Biochemist: The target is a bacterial reactive intermediate/imine deaminase, and the binder is a nanobody, numbered sequentially along its chain.

Target sequence: MEEKHAFQTDKAAITGGPYSQAIIHNGLIYTSGQGAIDPKTNQISLGTIEEESKLAMENLRIILEEAGSSLDKVLKVTVYLIDMREYGRFNEVYKKFFEKNPPARTCVQAAKLPFGARVEIDVIACV

Starting nanobody: EVQLVESGGGLVQPGRSLTLSCAASGFTFSSYVMGWYRQAPGKQRELVAAIWNRLTMYADSVKGRFTISRDNAKNSIYLQMNSLRPEDTALYYCAKIASIYITEYDVDEDNYWGQGTQVTVSS

Backbone model:
Amino acid sequence: MEEKHAFQTDKAAITGGPYSQAIIHNGLIYTSGQGAIDPKTNQISLGTIEEESKLAMENLRIILEEAGSSLDKVLKVTVYLIDMREYGRFNEVYKKFFEKNPPARTCVQAAKLPFGARVEIDVIACV
Amino acid sequence: EVQLVESGGGLVQPGRSLTLSCAASGFTFSSYVMGWYRQAPGKQRELVAAIWNRLTMYADSVKGRFTISRDNAKNSIYLQMNSLRPEDTALYYCAKIASIYITEYDVDEDNYWGQGTQVTVSS
């Protein structure tokens, strides 16, 4: 059994709290929840569900690629939305990142998200 | 006990700069989101900027003009205010922010506040 190890890159949004950007163990990478943080400035950049979803997915892509993975190696996605009425609009952005053999996904409505964000996403992927 | 002491306010002409400071005590400073709020006469207290670790959040009206920073060694936060406008005139409050859920106009009643420092921008 390999020991887990933390992964981080300065090219994606930093963590604000006491958790790793991602954990790698046994050929899998587990990311923290990603949201509407500009990866270049680390400024929280709230907006429409489309804008926030794009930022969340871009941060995930950067983390995965810097770790030697990619979006096409994602096995499971967990999506937290503040408002399920935006589910369709979220999907229109989301589907552009996963065109072939999309990963398994759970999507739920949360009561609140940090900083008042509309969406937060985490993934598990092969490395 | 939580204490927050603001300084650096004053009267300045439009287009000029000011730096606000807030010295904090009575809590583990590095563990909390800190921020600046402002309240103009007859208006609601509103978020100006917040900082958690190196993550920052700004009100739309101040983006690109104001910069929040923190120095954990000095238990202090700062607000660099450039290109000041008359609409920036307000009493500015340092805050220990109670919740990671932060919106521009929703002020959490559990925040701790300083006494405020007045910024007046006029010709």
């Amino acid at each position: 059994m390999e020991e887990k190890h933390a992964f981080q890159t300065d090219k994606a949004a930093i963590t604000g709290g006491p958790y790793s950007q991602a954990i790698i163990h046994n050929g899998l990478i587990y990311t923290s929840g990603q949201g509407a943080i500009d990866p270049k400035t680390n400024q929280i950049s709230l907006g429409t569900i489309e804008e926030e979803s794009k930022l969340a997915m871009e941060n995930l892509r950067i983390i995965l690629e810097e770790a030697g993975s990619s979006l096409d190696k994602v096995l499971k996605v967990t999506v937290y939305l503040i408002d399920m009425r935006e589910y369709g609009r979220f999907n229109e952005v989301y589907k552009k990142f996963f065109e072939k053999n999309p990963p398994a996904r759970t999507c739920v409505q949360a009561a609140k998200l940090p900083f008042g964000a509309r969406v937060e996403i985490d993934v598990i992927a092969c490395v | 006990e939580v204490q927050l002491v603001e300084s650096g306010g004053g009267l300045v002409q439009p287009g000029r700069s000011l730096t606000l400071s807030c010295a904090a005590s009575g809590f583990t400073f590095s563990s909390y989101v800190m921020g600046w709020y402002r309240q103009a006469p007859g208006k609601q207290r509103e978020l100006v900027a917040a900082i958690w670790n190196r993550l920052t959040m700004y009100a739309d009206s101040v983006k690109g003009r104001f910069t929040i920073s923190r120095d954990n060694a000095k238990n202090s936060i700062y607000l660099q205010m450039n290109s000041l406008r008359p609409e920036d005139t307000a009493l500015y409050y340092c805050a220990k922010i109670a919740s990671i859920y932060i919106t521009e106009y929703d002020v959490d009643e559990d925040n701790y506040w300083g006494q405020g420092t007045q910024v007046t921008v006029s010709s």

Where is the site?

Structural biologist: It lies on target loops around Ile14 to Tyr19, Ile37 to Leu46, and Lys112 to Gly116, which meet the nanobody's CDR2 and CDR3. Every structure and outcome here is predicted, and none is measured. Residues are the binder's unless I assign them to the target.

Biochemist: Does mutating Met57 to Val and Tyr101 to Asp raise, lower or preserve binding?

Structural biologist: It lowers predicted binding. Val57 only grazes target Ile44, where methionine packed. Asp101 trades packing on target Lys112 and Gly116 for a salt bridge to that lysine. Glu104 also pairs with the lysine and Ile102 reaches target Leu46, but these gains apparently cannot replace the lost packing.

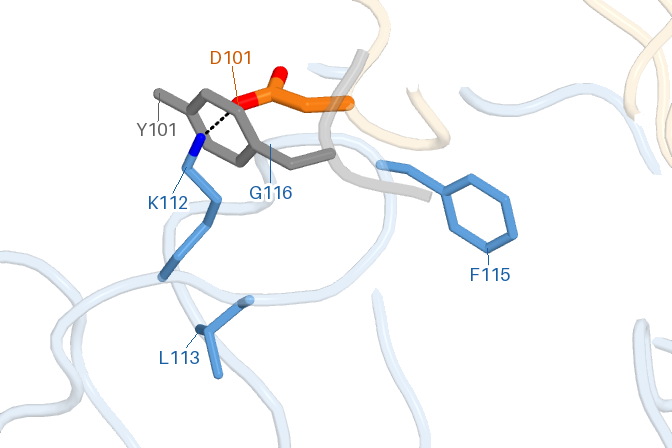
Tyr101 to Asp near target Lys112 and Gly116, with the old side chain gray, the new one orange and target residues blue. Dashes in these pictures mark polar contacts in a single prediction; only those that persist from model to model count as bonds in the text.

Biochemist: I need a binder at least as good as the baseline. Does Thr56 to Ile with Tyr58 to Ser clear that bar?

Structural biologist: No, it is predicted to fall short. Position 56 keeps its backbone hydrogen bond to target Ile44 but loses the one to target Asn42. The small Ser58 gives up the ring's contact with target Gln43.

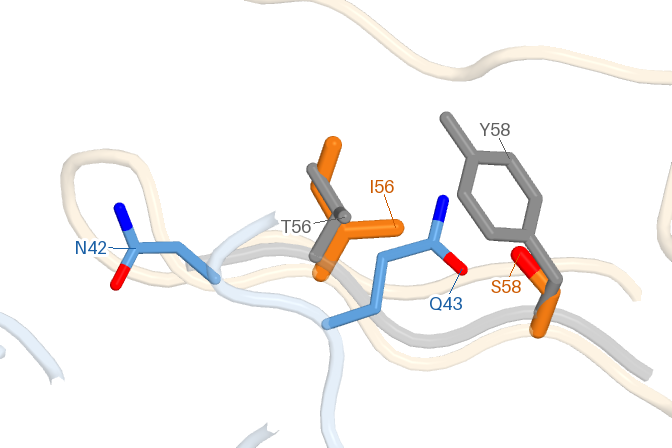
Thr56 to Ile and Tyr58 to Ser beside target Asn42 and Gln43.

Biochemist: Does Arg54 to Asp with Thr103 to Leu impair binding?

Structural biologist: Yes, modelled binding suffers. The long arginine lay against target Ile14, which aspartate only brushes. Leu103 picks up target Phe115 as Ile102 lets go of it, and Tyr101 exchanges target Gly116 for Pro114.

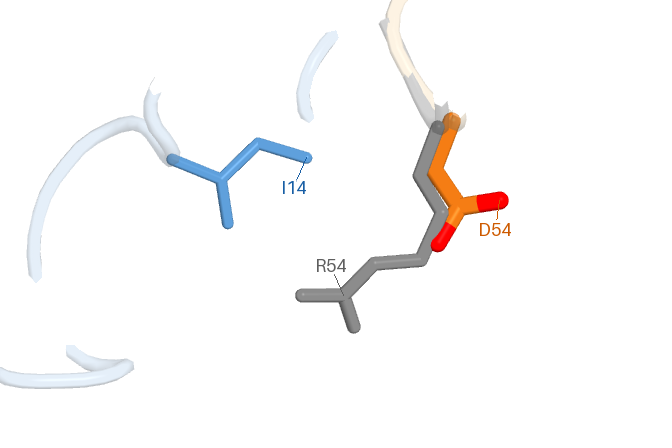
Arg54 to Asp beside target Ile14.

Biochemist: Should Ala50 to Val with Ala98 to Pro be avoided?

Structural biologist: No, it boosts predicted binding and becomes the baseline. Valine's larger hydrophobic side chain reaches target Phe115, where alanine had no lasting contact. Position 98 stays off the target, though proline may stiffen CDR3. Either mutation could be responsible.

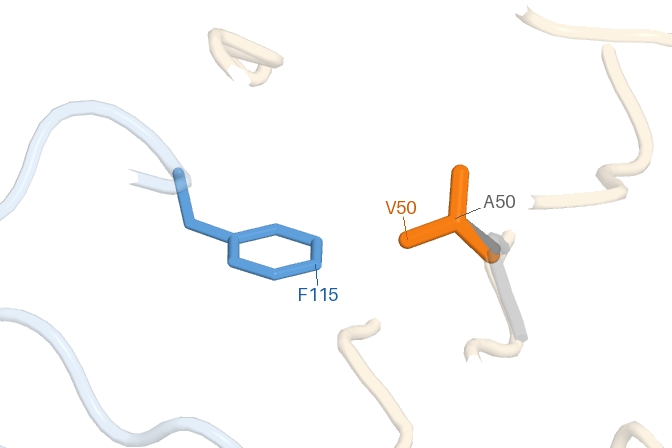
Ala50 to Val beside target Phe115.

Biochemist: Would you expect Leu55 to Ile with Glu104 to Thr to loosen the hold?

Structural biologist: No, the computed hold is about the same, so the baseline stays. Ile55 keeps target Ile14 and Ile37 and swaps target Asn42 for Ile44. Neither residue at 104 makes steady contact. Tyr101 shifts from target Gly116 to Leu113 and Pro114, and Ile102 gains a backbone hydrogen bond to that glycine, with no net benefit.

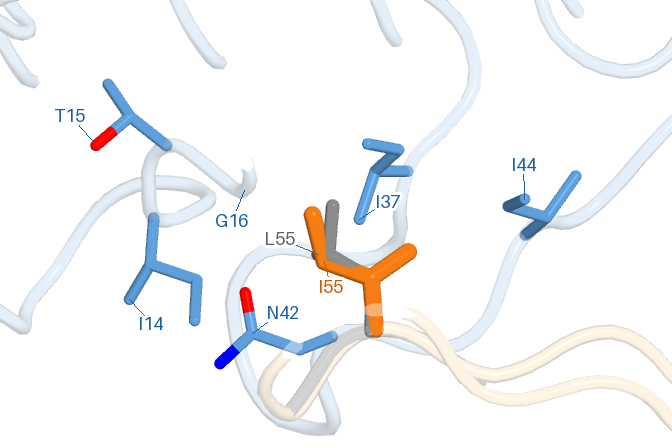
Leu55 to Ile among target Ile14, Ile37, Asn42 and Ile44.

Biochemist: Is Thr56 to Val with Tyr58 to Thr expected to enhance or reduce affinity?

Structural biologist: It is expected to reduce it. Val56 preserves the backbone bonds and adds packing on target Gln43, but Thr58 hardly reaches that glutamine. Losing the aromatic ring may be the cost, although Thr56's hydroxyl goes too.

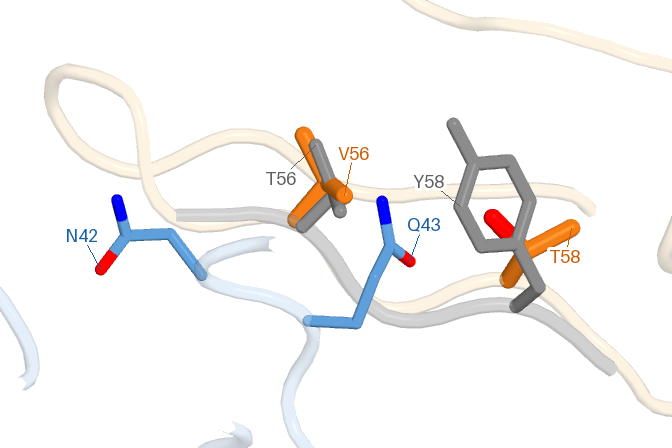
Thr56 to Val and Tyr58 to Thr beside target Asn42 and Gln43.

Biochemist: What does Asn53 to Phe with Tyr58 to Met do to binding?

Structural biologist: It lowers it sharply in the prediction. Phe53 rests on target Gly16 and Gly17 but cannot supply asparagine's hydrogen bond to the backbone of target Thr15. Met58 only skims target Gln43, and Trp52 loses target Gly17, although Leu55 gains target Gly16.

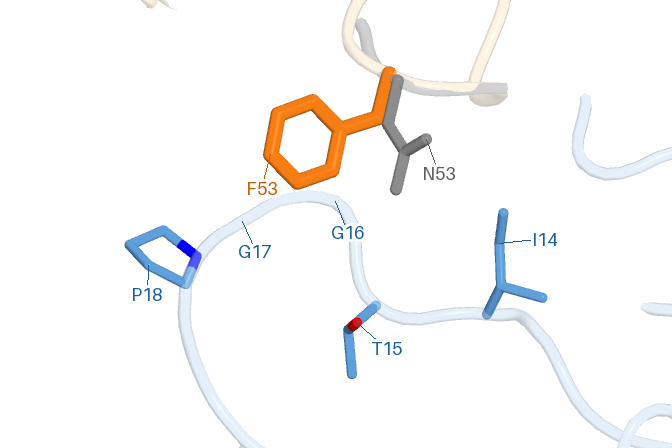
Asn53 to Phe near target Thr15, Gly16 and Gly17.

Biochemist: Does the variant with Trp52 to Thr and Tyr101 to Met at least match the baseline?

Structural biologist: No, it is predicted to fall far short. Trp52 covered target Gly16, Gly17 and Phe115 and hydrogen-bonded to the first glycine's backbone, while Tyr101 met target Lys112 and Gly116. Removing both rings plausibly costs much of the interface, but the variant cannot be placed reliably, so its contacts are unknown.

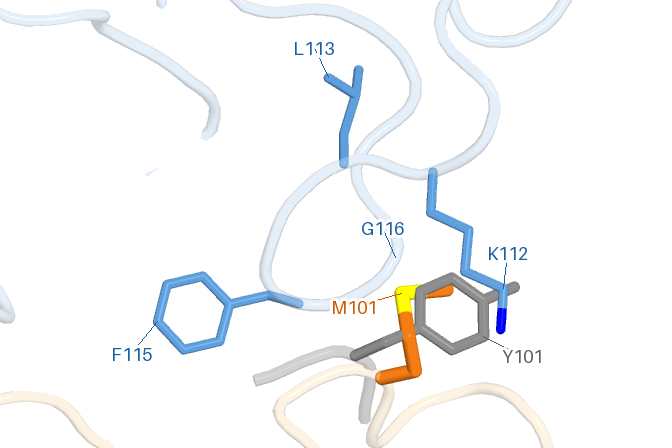
Tyr101 to Met with target Lys112, Phe115 and Gly116.

Biochemist: Does Ser31 to Asp with Tyr101 to Phe impair binding?

Structural biologist: Yes, predicted binding is impaired. Position 31, in CDR1, has no stable contact either way. Phe101 keeps target Lys112 and meets target Leu113 and Pro114 instead of Gly116. The missing hydroxyl or added charge might matter; the contacts don't settle it.

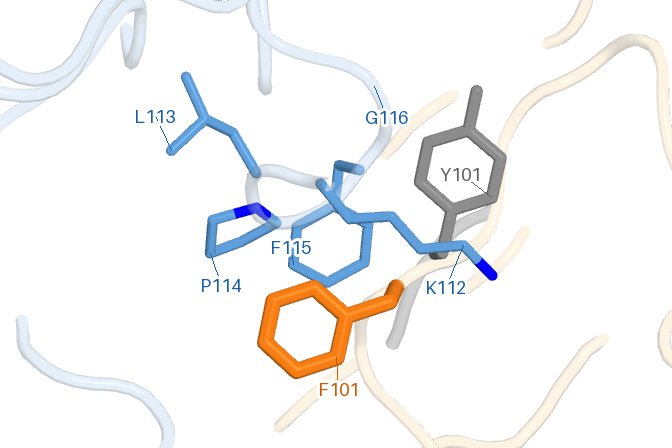
Tyr101 to Phe along target Lys112 to Gly116.

Biochemist: Should I avoid Arg54 to Tyr with Thr56 to Ala?

Structural biologist: Yes, computed binding drops steeply, and no dependable bound arrangement emerges. Arg54 leaned on target Ile14, and Thr56 bonded to the backbone of target Asn42 and Ile44. Alanine retains those backbone groups but may support an extended strand less well.

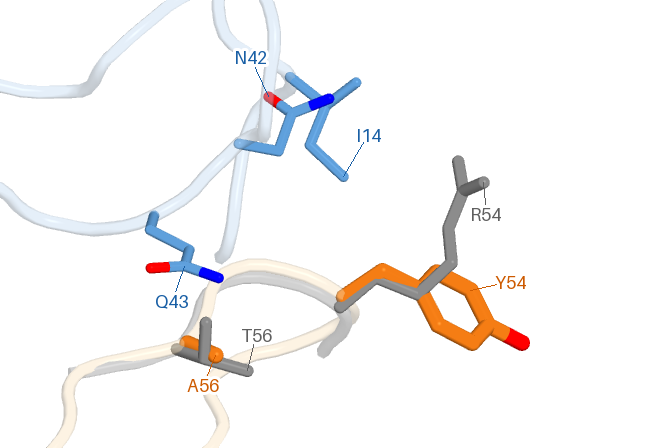
Arg54 to Tyr and Thr56 to Ala with target Ile14, Asn42 and Gln43.

Biochemist: Would Arg54 to Ser with Tyr101 to Arg loosen the hold?

Structural biologist: Yes, the modelled hold loosens greatly. The complex is too uncertain to read new contacts from. Serine may be too short for target Ile14, and arginine would replace a ring with positive charge beside target Lys112.

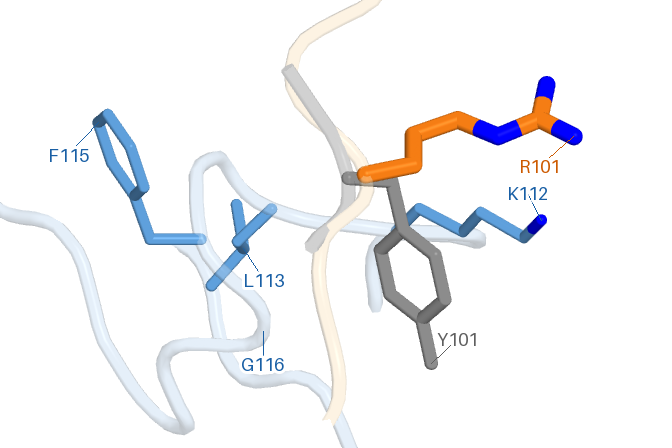
Tyr101 to Arg with target Lys112 and Gly116.

Biochemist: Is Asn53 to Leu with Thr56 to Gln likely to enhance or reduce affinity?

Structural biologist: A large reduction is expected, again without a trustworthy placement. Leucine's side chain cannot hydrogen-bond to target Thr15, and glutamine might disturb the backbone pairing with target Asn42 and Ile44.

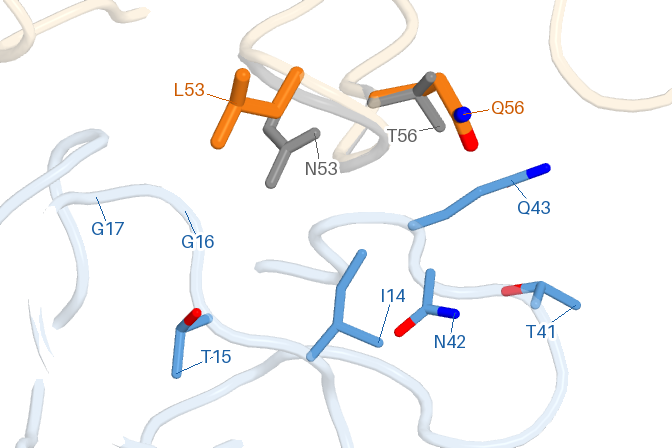
Asn53 to Leu and Thr56 to Gln with target Thr15, Gly16, Asn42 and Gln43.

Biochemist: Does Trp52 to Phe with Asn53 to Tyr raise, lower or preserve binding?

Structural biologist: It lowers predicted binding. Phe52 keeps target Gly16 but loses target Gly17 and Phe115. Tyr53 covers both glycines and Leu55 gains target Gly16, yet the hydrogen bonds to target Thr15 and Gly16 are gone. Packing alone seems insufficient on this loop.

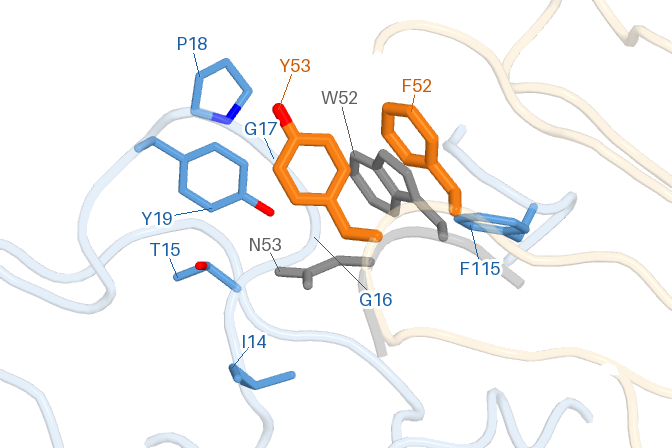
Trp52 to Phe and Asn53 to Tyr near target Thr15, Gly16, Gly17 and Phe115.

Biochemist: Is Tyr101 to Phe with Ile102 to Tyr at least as good as the baseline?

Structural biologist: No, its computed binding is weaker. Phe101 again trades target Gly116 for Leu113 and Pro114. Tyr102 meets target Lys112 rather than Phe115, which Thr103 now touches. Both variants with Phe101 fare worse, which casts suspicion on it without isolating it.

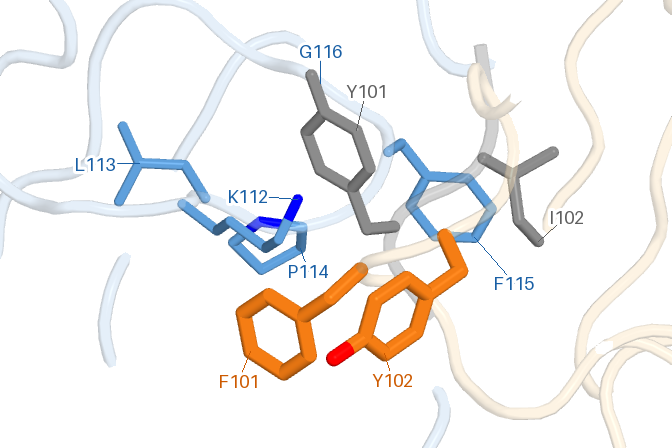
Tyr101 to Phe and Ile102 to Tyr along target Lys112 to Gly116.

Biochemist: Does Asn53 to Asp with Met57 to Tyr impair binding?

Structural biologist: Yes, severely, by prediction. Asp53 lacks the amide donor and scarcely meets target Thr15. Tyr57 keeps target Ile44, but positions 57 and 50 both lose target Phe115, and Trp52 loses target Gly17. Leu55 reaching that phenylalanine and a salt bridge from Glu104 to target Lys112 evidently don't compensate.

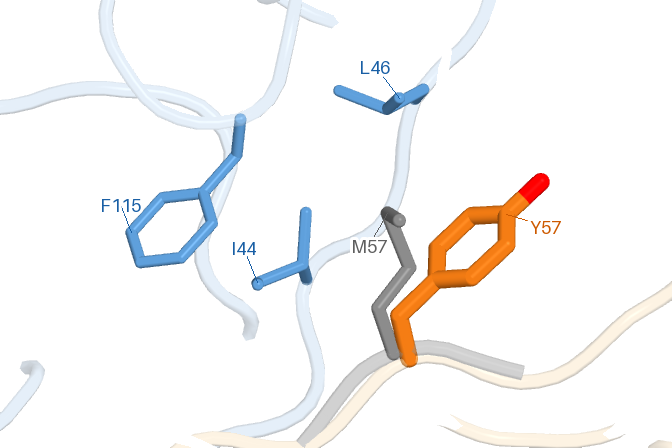
Met57 to Tyr near target Ile44, Leu46 and Phe115.

Biochemist: Should Leu55 to Ile with Ile100 to Leu be avoided?

Structural biologist: No, it improves predicted binding and becomes the baseline. Ile55 exchanges polar target Asn42 for Ile44 while keeping target Ile14 and Ile37, a hydrophobic setting. Leu100 retains the packing on target Pro114 and Phe115 and the backbone bond to the latter, while Val50 loses that phenylalanine. Ile55 gave no gain alongside Thr104, so Leu100 or the combination may matter, but the contacts don't show how.

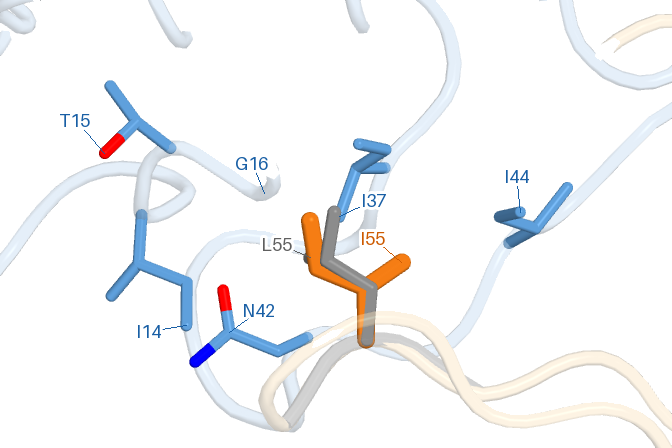
Leu55 to Ile among target Ile14, Ile37, Asn42 and Ile44.

Biochemist: Which design is best overall?

Structural biologist: The one carrying Ala50 to Val, Leu55 to Ile, Ala98 to Pro and Ile100 to Leu. It is predicted to bind far better than the start, with a confidently modelled interface.

Its sequence: EVQLVESGGGLVQPGRSLTLSCAASGFTFSSYVMGWYRQAPGKQRELVAVIWNRITMYADSVKGRFTISRDNAKNSIYLQMNSLRPEDTALYYCAKIPSLYITEYDVDEDNYWGQGTQVTVSS

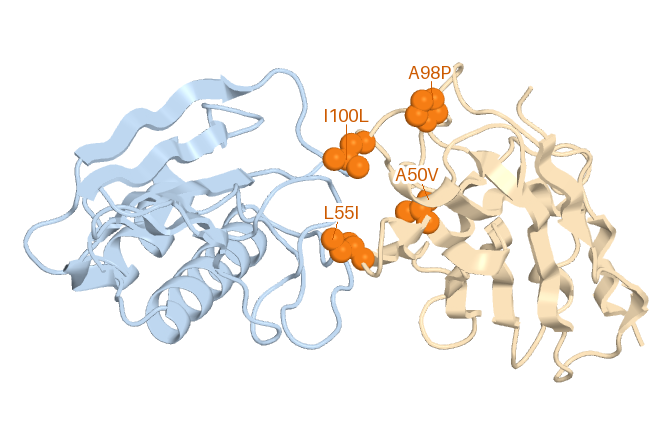
The final complex, with the target pale blue, the binder pale orange and side chains that differ from the start as orange spheres.

Biochemist: What does this target want from a binder?

Structural biologist: The predictions favor hydrogen-bond donors, Trp52 and Asn53, against the exposed backbone of target Gly16 and Thr15. They favor long or hydrophobic side chains, Arg54, Ile55 and Met57, against the target's isoleucines, with Thr56 pairing backbones and Tyr58 on target Gln43. In CDR3, they favor aliphatic Leu100 and Ile102 around target Phe115 and Tyr101 against target Lys112. Val50 and Pro98 may add support.

Because the mutations come in pairs, individual preferences are inferences. Still, the predictions argue against replacing Asn53, Arg54, Thr56 or the interface aromatics, and against trading packing for salt bridges. They favor modest hydrophobic adjustments that leave the hydrogen bonds intact.